Minibinder substitutions against a type I restriction enzyme R protein N-terminal domain-containing protein

The target is a protein from the Patescibacteria group annotated as containing a type I restriction enzyme R protein N-terminal domain. The sequence shown may be a single domain of it. The site is a largely helical surface where hydrophobic side chains lie among charged and polar ones.

Target sequence: MINQTEIEFSRNLIKGKIAEVIFEQMMREEKRYTIIPFGYEHTMPMLAQYQHLVEIKHIIKNISEAPDFVLISEDKSKLFLVEIKYQSKLNIDKLKDHANKLLGKWECPWLFVVTPKGFYCGMSDWILKENSINELSENWVTKERQSKYLKLLKEFEK

Starting binder, 66 residues in three helices: MEEVRRYIKRLVGYIPPEDRVRVLTQHKRDRERAAREAEGSNPSLAAHFRAVAELVQGLIEEVRRQ

In silico complex, binder last:
């Protein structure tokens, strides 16, 4: 019965959404970063009246495919494009596929990966070059805060 | 479909109240886009995504009443 497969698929997409919520809250709790949801669609209705123009259609499509967040560093000197992924088990090959797609459209976005065992992050080109992704540094988010949000993820998944 | 509703309601409980409409609206729009992308190749999946989008709209309305 296809309904069970579709239900599983929808659950996996919701896991992606909880990963984004966790990232946003965890980074904001550090109180050192500015986190901006990117590609927020409240401007899309204003642009919809111009969709018949070919150039606008392309722009709307690019906006809708933007990475999940913009992260601005503590000293305000750097801006990062961040794409959030959930994986039940870390899968480097799949991350490389994501990295390849992102590099074709955006300047070297970061991948932030949420798993039940921990958080990982890395630049798209690093993941492709080194065939790996590093654990989230405690210098960026304290171990205590990482543990707190990992516990919340596990509670969500129970 | 009731199982999907329960799971999304569970997600809402983890979202700060001031962010709930924003996050649910983004999810609804993602489902609508996915439905359009699947229409030609997988009509059954497209119909499922549209049903989920309508379910999420109902949840948005519930959240706004709170």
């Amino acid at each position: 019965m296809i309904n069970q497969t579709e239900i599983e698929f929808s659950r996996n997409l919701i896991k992606g959404k909880i990963a984004e919520v966790i990232f946003e809250q965890m980074m904001r709790e550090e109180k050192r970063y500015t986190i901006i949801p990117f590609g927020y669609e409240h401007t899309m209705p204003m642009l919809a009246q111009y969709q018949h123009l070919v150039e606008i259609k392309h722009i709307i499509k690019n906006i809708s495919e933007a990475p999940d967040f913009v992260l601005i560093s503590e000293d305000k000197s750097k801006l990062f494009l961040v794409e959030i992924k959930y994986q039940s088990k870390l899968n480097i090959d799949k991350l490389k596929d994501h990295a390849n797609k992102l590099l074709g459209k955006w300047e070297c976005p970061w991948l932030f990966v949420v798993t039940p065992k921990g958080f990982y992050c890395g630049m798209s080109d690093w993941i492709l070059k080194e065939n790996s992704i590093n654990e989230l540094s405690e210098n960026w988010v304290t171990k205590e805060r990482q543990s707190k949000y990992l516990k919340l993820l596990k509670e969500f998944e129970k | 479909m009731e199982e999907v509703r329960r799971y999304i309601k569970r997600l809402v409980g983890y979202i700060p109240p001031e962010d709930r409409v924003r996050v649910l609206t983004q999810h609804k729009r993602d489902r609508e886009r996915a439905a359009r992308e699947a229409e030609g190749s997988n009509p059954s999946l497209a119909a499922h995504f549209r049903a989920v989008a309508e379910l999420v709209q109902g949840l948005i309305e519930e959240v706004r009443r709170q």

All structures and binding outcomes here are computational estimates, and none has been measured. Each variant is made from, and compared with, the best design so far, called the parent. Substitutions are always in the binder.

1. Glu3→Tyr + Leu11→Tyr. In helix 1, Glu3 forms a salt bridge with target Arg11, and Leu11 sits among target Ile14, Lys17, Ile18 and Phe156. Predicted affinity decreases. The variant cannot be placed reliably on the target, so its contacts are unknown. Losing the charge pair or crowding the leucine's hydrophobic niche could be responsible.

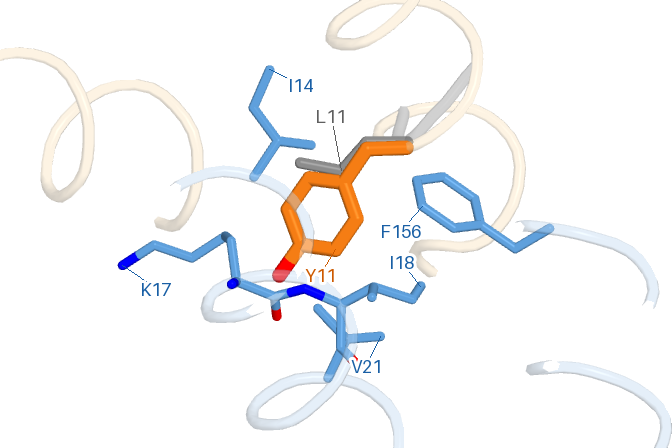
Leu11→Tyr laid onto the parent's pose, with the old side chain in gray, the new one in orange, and target Ile14, Lys17, Ile18, Val21 and Phe156 in blue. Only one of the repeated predictions is pictured each time, with dashes for its possible hydrogen bonds; the text goes by what most predictions agree on, which may be fewer bonds.

2. Ser44→Leu + His48→Arg. Both helix 3 residues hydrogen-bond to target Glu6, and His48 also bonds to target Ser10. The calculation disfavors the pair and gives no dependable binding mode. Leucine lacks serine's hydroxyl and arginine is longer than histidine, so either may disrupt these bonds.

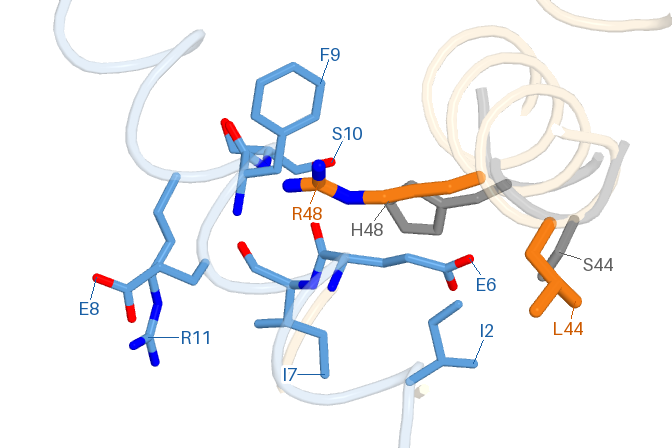
Ser44→Leu + His48→Arg laid onto the parent's pose, near target Glu6, Ile7, Phe9 and Ser10.

3. Asp30→Glu. Asp30, in helix 2, makes a salt bridge with target Lys17 and lies near target Glu41. Predicted affinity increases, and this variant becomes the parent. Glu30 keeps the bridge and touches Glu41, while binder His27 gains contact with target Ile14. The extra methylene may let the carboxylate meet the lysine more comfortably, despite like charges nearby on target Glu20 and Glu41.

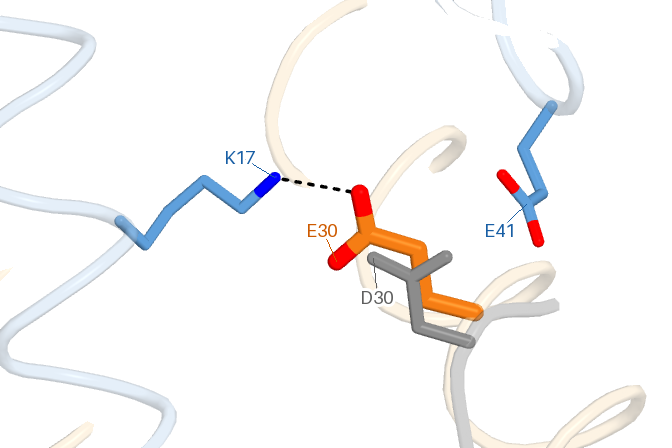
Asp30→Glu with target Lys17 and Glu41.

4. Tyr7→Met. Tyr7, in helix 1, rests against target Arg11, Ile14 and Phe156. Predicted affinity is about the same, and the parent stays. Met7 touches Arg11 and Ile14 but not Phe156, which suggests that the aromatic ring is dispensable.

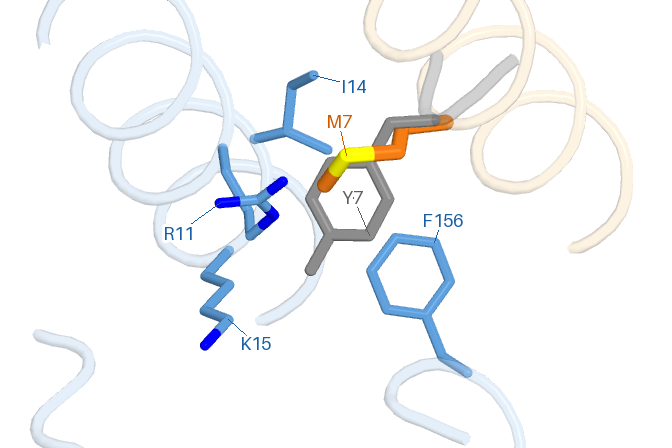
Tyr7→Met with target Arg11, Ile14, Lys15 and Phe156.

5. Ile15→Tyr + His48→Asn. Ile15, in the loop after helix 1, touches target Val21, and His48 bonds to target Glu6 and Ser10. This variant is strongly disfavored by the calculation. Its placement is uncertain, but tyrosine may be too bulky for the loop contact, or asparagine too short to replace histidine.

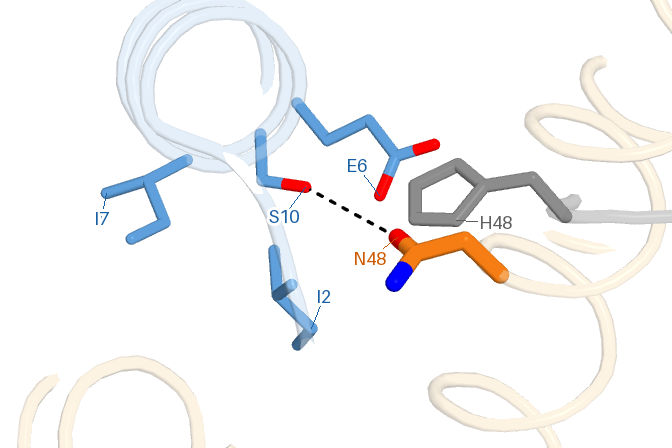
His48→Asn with target Ile2, Glu6, Ile7 and Ser10.

6. Arg36→His. Arg36, in helix 2, hydrogen-bonds to target Gln51. The calculation shows no clear preference, so the parent is kept. His36 makes no lasting contact with the target, so this outlying hydrogen bond probably contributes little.

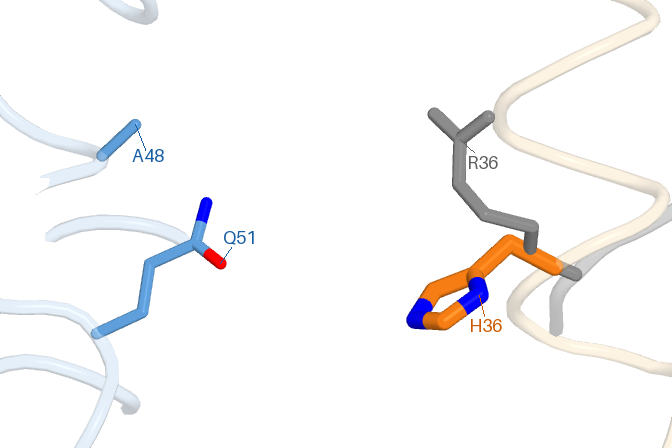
Arg36→His with target Ala48 and Gln51.

7. Arg10→His + Tyr14→Arg. From helix 1, Arg10 hydrogen-bonds to the backbone of target Glu155, Phe156 and Lys158, while Tyr14 lies against target Ile18 and Phe156. Predicted affinity decreases sharply, and no reliable complex emerges. Histidine may fall short of the backbone, and arginine at position 14 would put a charge on a hydrophobic patch.

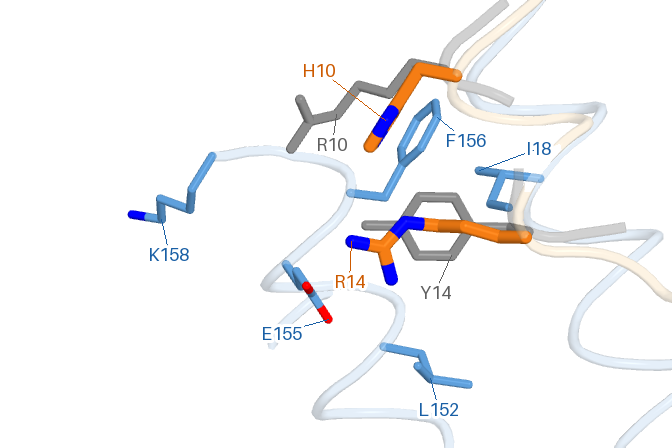
Arg10→His + Tyr14→Arg laid onto the parent's pose, near target Ile18, Leu152, Glu155, Phe156 and Lys158.

8. Phe49→Arg. Phe49, in helix 3, leans on target Phe9. The calculation strongly disfavors this single substitution. The binding mode is unresolved, but a likely cost is placing a charged group against a nonpolar surface.

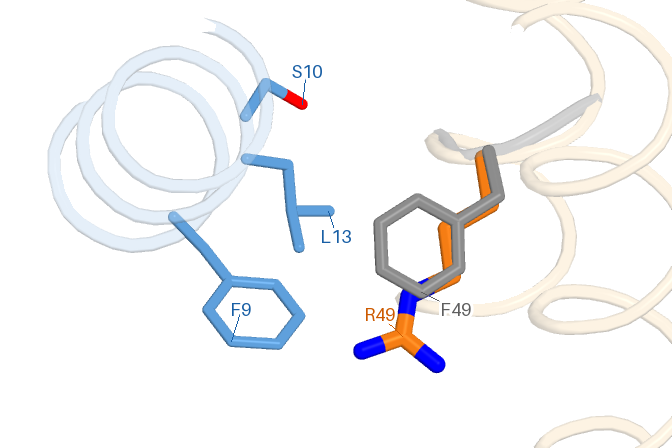
Phe49→Arg laid onto the parent's pose, near target Phe9, Ser10 and Leu13.

9. Gln26→Asn + Phe49→Val. Gln26, in helix 2, touches target His42, and Phe49 touches target Phe9. The pair is favored by the calculation, and both substitutions are carried forward. Asn26 adds a hydrogen bond to His42, Val49 still meets Phe9, and binder Arg31 gains hydrogen bonds to target Ser10. Neither substitution can be credited alone, though position 49 appears to need nonpolar character more than a ring.

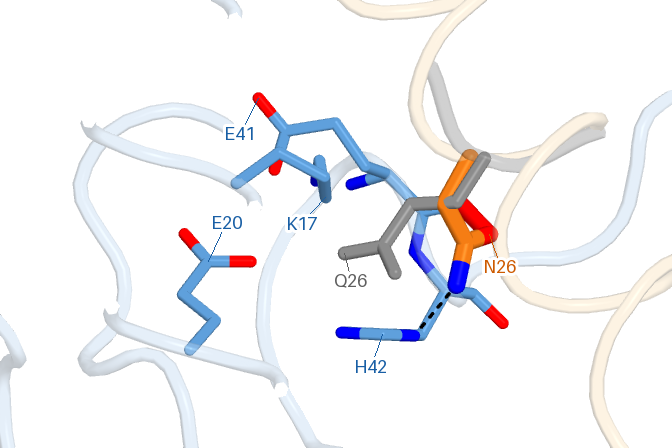
Gln26→Asn with target Lys17, Glu20, Glu41 and His42.

10. Asp19→Glu + Arg31→Pro. In helix 2, Asp19 pairs with target Arg28, while Arg31 bonds to target Ser10 and touches target Leu13. A large decrease in predicted affinity follows, with no trustworthy placement. Proline within a helix is the likelier cause, since it lacks the backbone amide hydrogen that a helix uses, but an effect of Glu19 is not excluded.

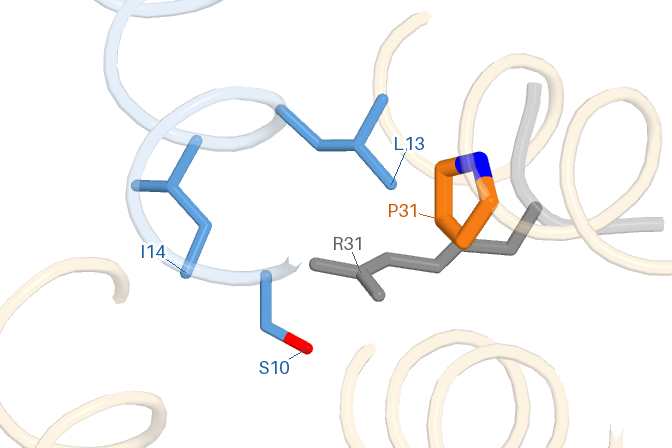
Arg31→Pro with target Ser10, Leu13 and Ile14.

11. Ile15→Val + Arg22→Asn. Ile15 contacts target Val21, and Arg22, in helix 2, forms a salt bridge with target Glu24 and lies against target Pro37. The variant is heavily disfavored by the calculation, which cannot settle its position. Both side chains are shorter, so the cost may come from the missing charge pair, reduced hydrophobic contact, or both.

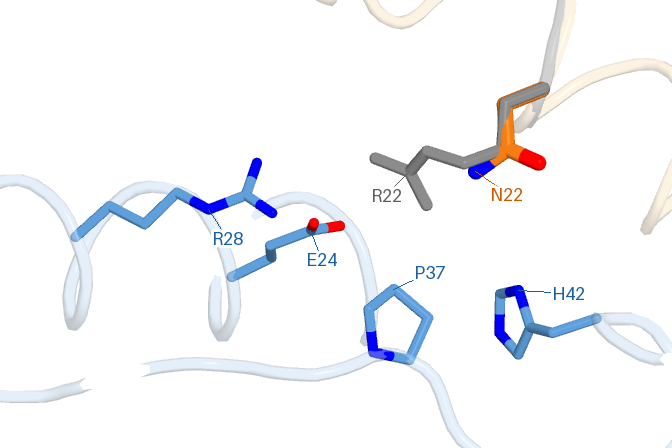
Arg22→Asn laid onto the parent's pose, near target Glu24, Arg28, Pro37 and His42.

12. Tyr7→Met + Arg31→Tyr. Tyr7 contacts target Arg11, Ile14 and Phe156, and Arg31 lies over target Ser10 and Leu13, hydrogen-bonding to the serine. Predicted affinity increases greatly, making this the new parent. Met7 keeps the Arg11 and Ile14 contacts, and Tyr31 covers Ser10 and Leu13 without the hydrogen bonds. Tyr7→Met alone is neutral in variant 4, which points to Tyr31 as the main contributor, although that comparison uses an earlier parent. A flat, uncharged ring may suit this partly nonpolar surface better than a flexible cation.

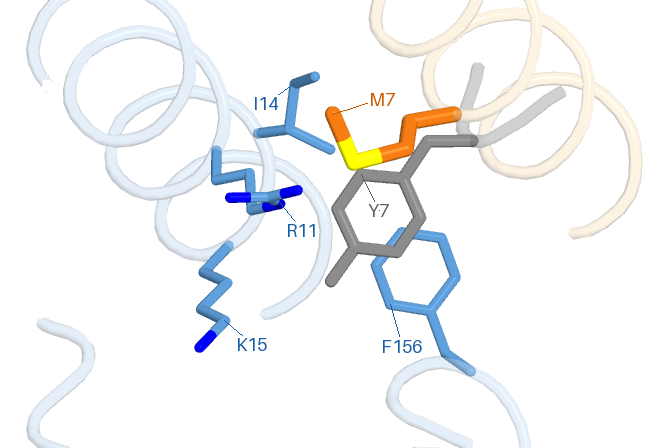
Tyr7→Met beside target Arg11, Ile14, Lys15 and Phe156.

13. Ile8→Phe + Arg10→Gly. In helix 1, Ile8 touches target Ile14, while Arg10 bonds to the backbone of target Glu155 and rests on target Phe156. Predicted affinity decreases steeply, and the complex is poorly defined. Glycine removes the arginine side chain and may loosen the helix, while phenylalanine may be too large for position 8.

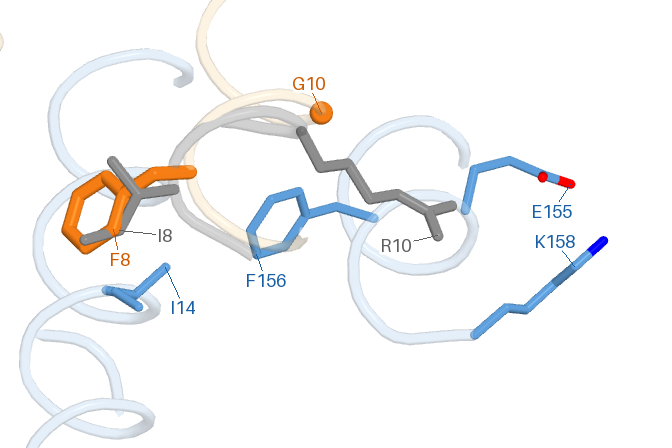
Ile8→Phe + Arg10→Gly laid onto the parent's pose, near target Ile14, Glu155, Phe156 and Lys158.

14. Arg33→Ser. Arg33, in helix 2, only grazes target Ser64 and Glu65. Predicted affinity is essentially unchanged, and the substitution is not kept. Ser33 has no persistent target contact, consistent with a position that matters little to the interface.

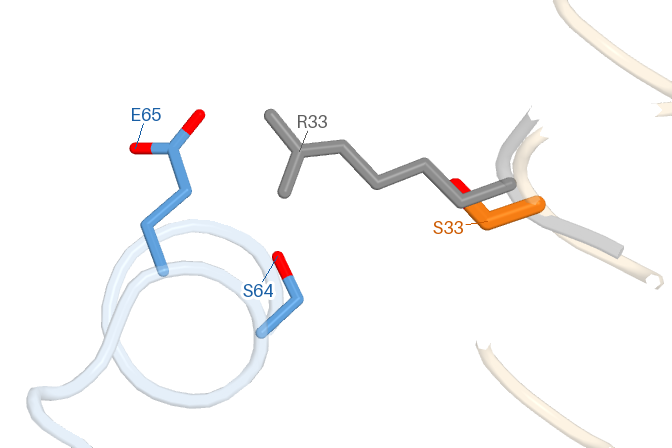
Arg33→Ser with target Ser64 and Glu65.

15. Ile8→Leu + Thr25→Ser. Ile8 meets target Ile14, and Thr25, in helix 2, just brushes target Tyr40. The calculation rates the variant level with the parent, which stays. Leu8 preserves the Ile14 contact, Ser25 has no stable one, and binder Met7 now reaches target Phe156. These conservative changes seem to leave the important packing intact.

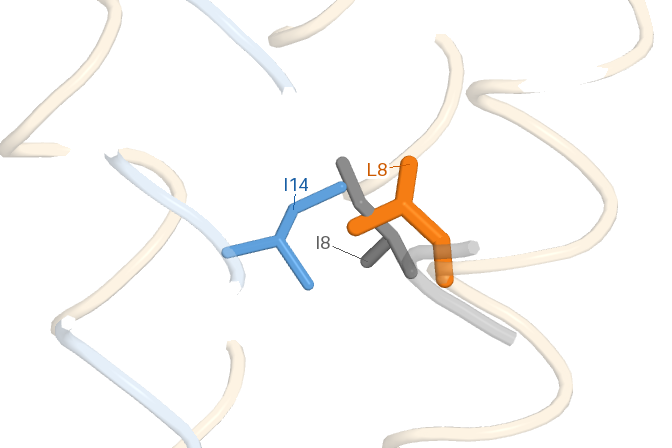
Ile8→Leu with target Ile14.

16. Glu30→Val + Val49→Met. Glu30 holds the salt bridge to target Lys17, and Val49 touches target Phe9. The calculation strongly disfavors the combination. Val30 touches target Lys17 and Glu41 but cannot form a salt bridge, and Met49 spreads over target Phe9, Ser10 and Leu13. Helix 1 contacts also shift, with binder Met7 leaving target Arg11 and binder Leu11 leaving target Lys17. The lost charge pair is a plausible cause, though the larger methionine could also displace the binder.

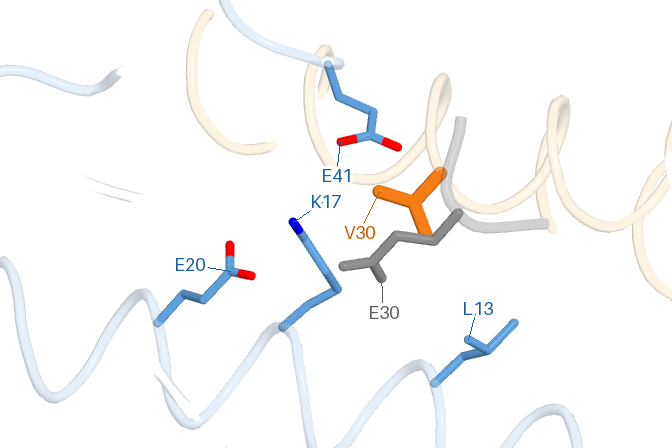
Glu30→Val with target Leu13, Lys17, Glu20 and Glu41.

The best design overall is variant 12, which carries Tyr7→Met + Gln26→Asn + Asp30→Glu + Arg31→Tyr + Phe49→Val. Its predicted affinity is far above that of the starting binder, and its interface is modelled with confidence. In this complex, binder Asn26 hydrogen-bonds to target Lys17 and touches target Tyr40.

Final binder: MEEVRRMIKRLVGYIPPEDRVRVLTNHKREYERAAREAEGSNPSLAAHVRAVAELVQGLIEEVRRQ

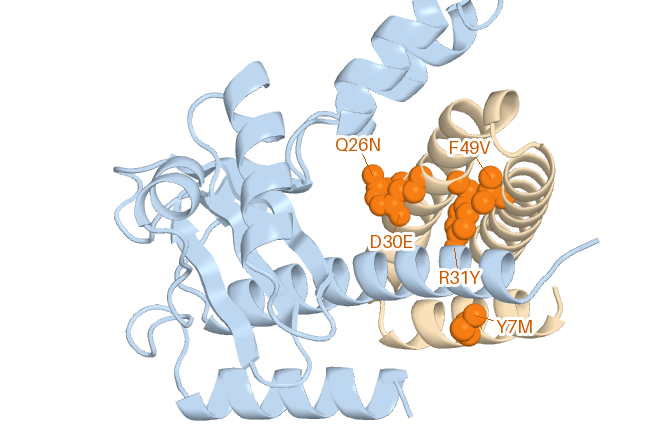
The final complex, with the target in pale blue, the binder in pale orange and side chains that differ from the start as orange spheres.

The predictions favor a binder whose helix 1 and following loop present a hydrophobic face (Met7, Ile8, Leu11, Tyr14 and Ile15) to target Ile14, Ile18, Val21 and Phe156. They also favor tyrosine at binder position 31, over target Ser10 and Leu13, and a nonpolar residue such as valine at 49, against target Phe9. At binder position 30, glutamate is preferred to aspartate as the partner of target Lys17.

The favored designs keep the surrounding polar contacts: binder Glu3 with target Arg11, binder Arg10 with the target backbone at Glu155, binder Arg22 with target Glu24, and binder Ser44 and His48 with target Glu6. Evidence for these, and for binder positions 11, 14 and 15, comes from paired substitutions, so their individual importance is uncertain. Methionine or tyrosine serves at position 7 and isoleucine or leucine at 8, while 25, 33 and 36 tolerate the changes tried.

The clearest thing to avoid is arginine at binder position 49. The predictions also disfavor paired changes that put proline or glycine into the interface helices, remove the salt bridges at 3, 22 or 30, or place aromatic rings at 8, 11 or 15.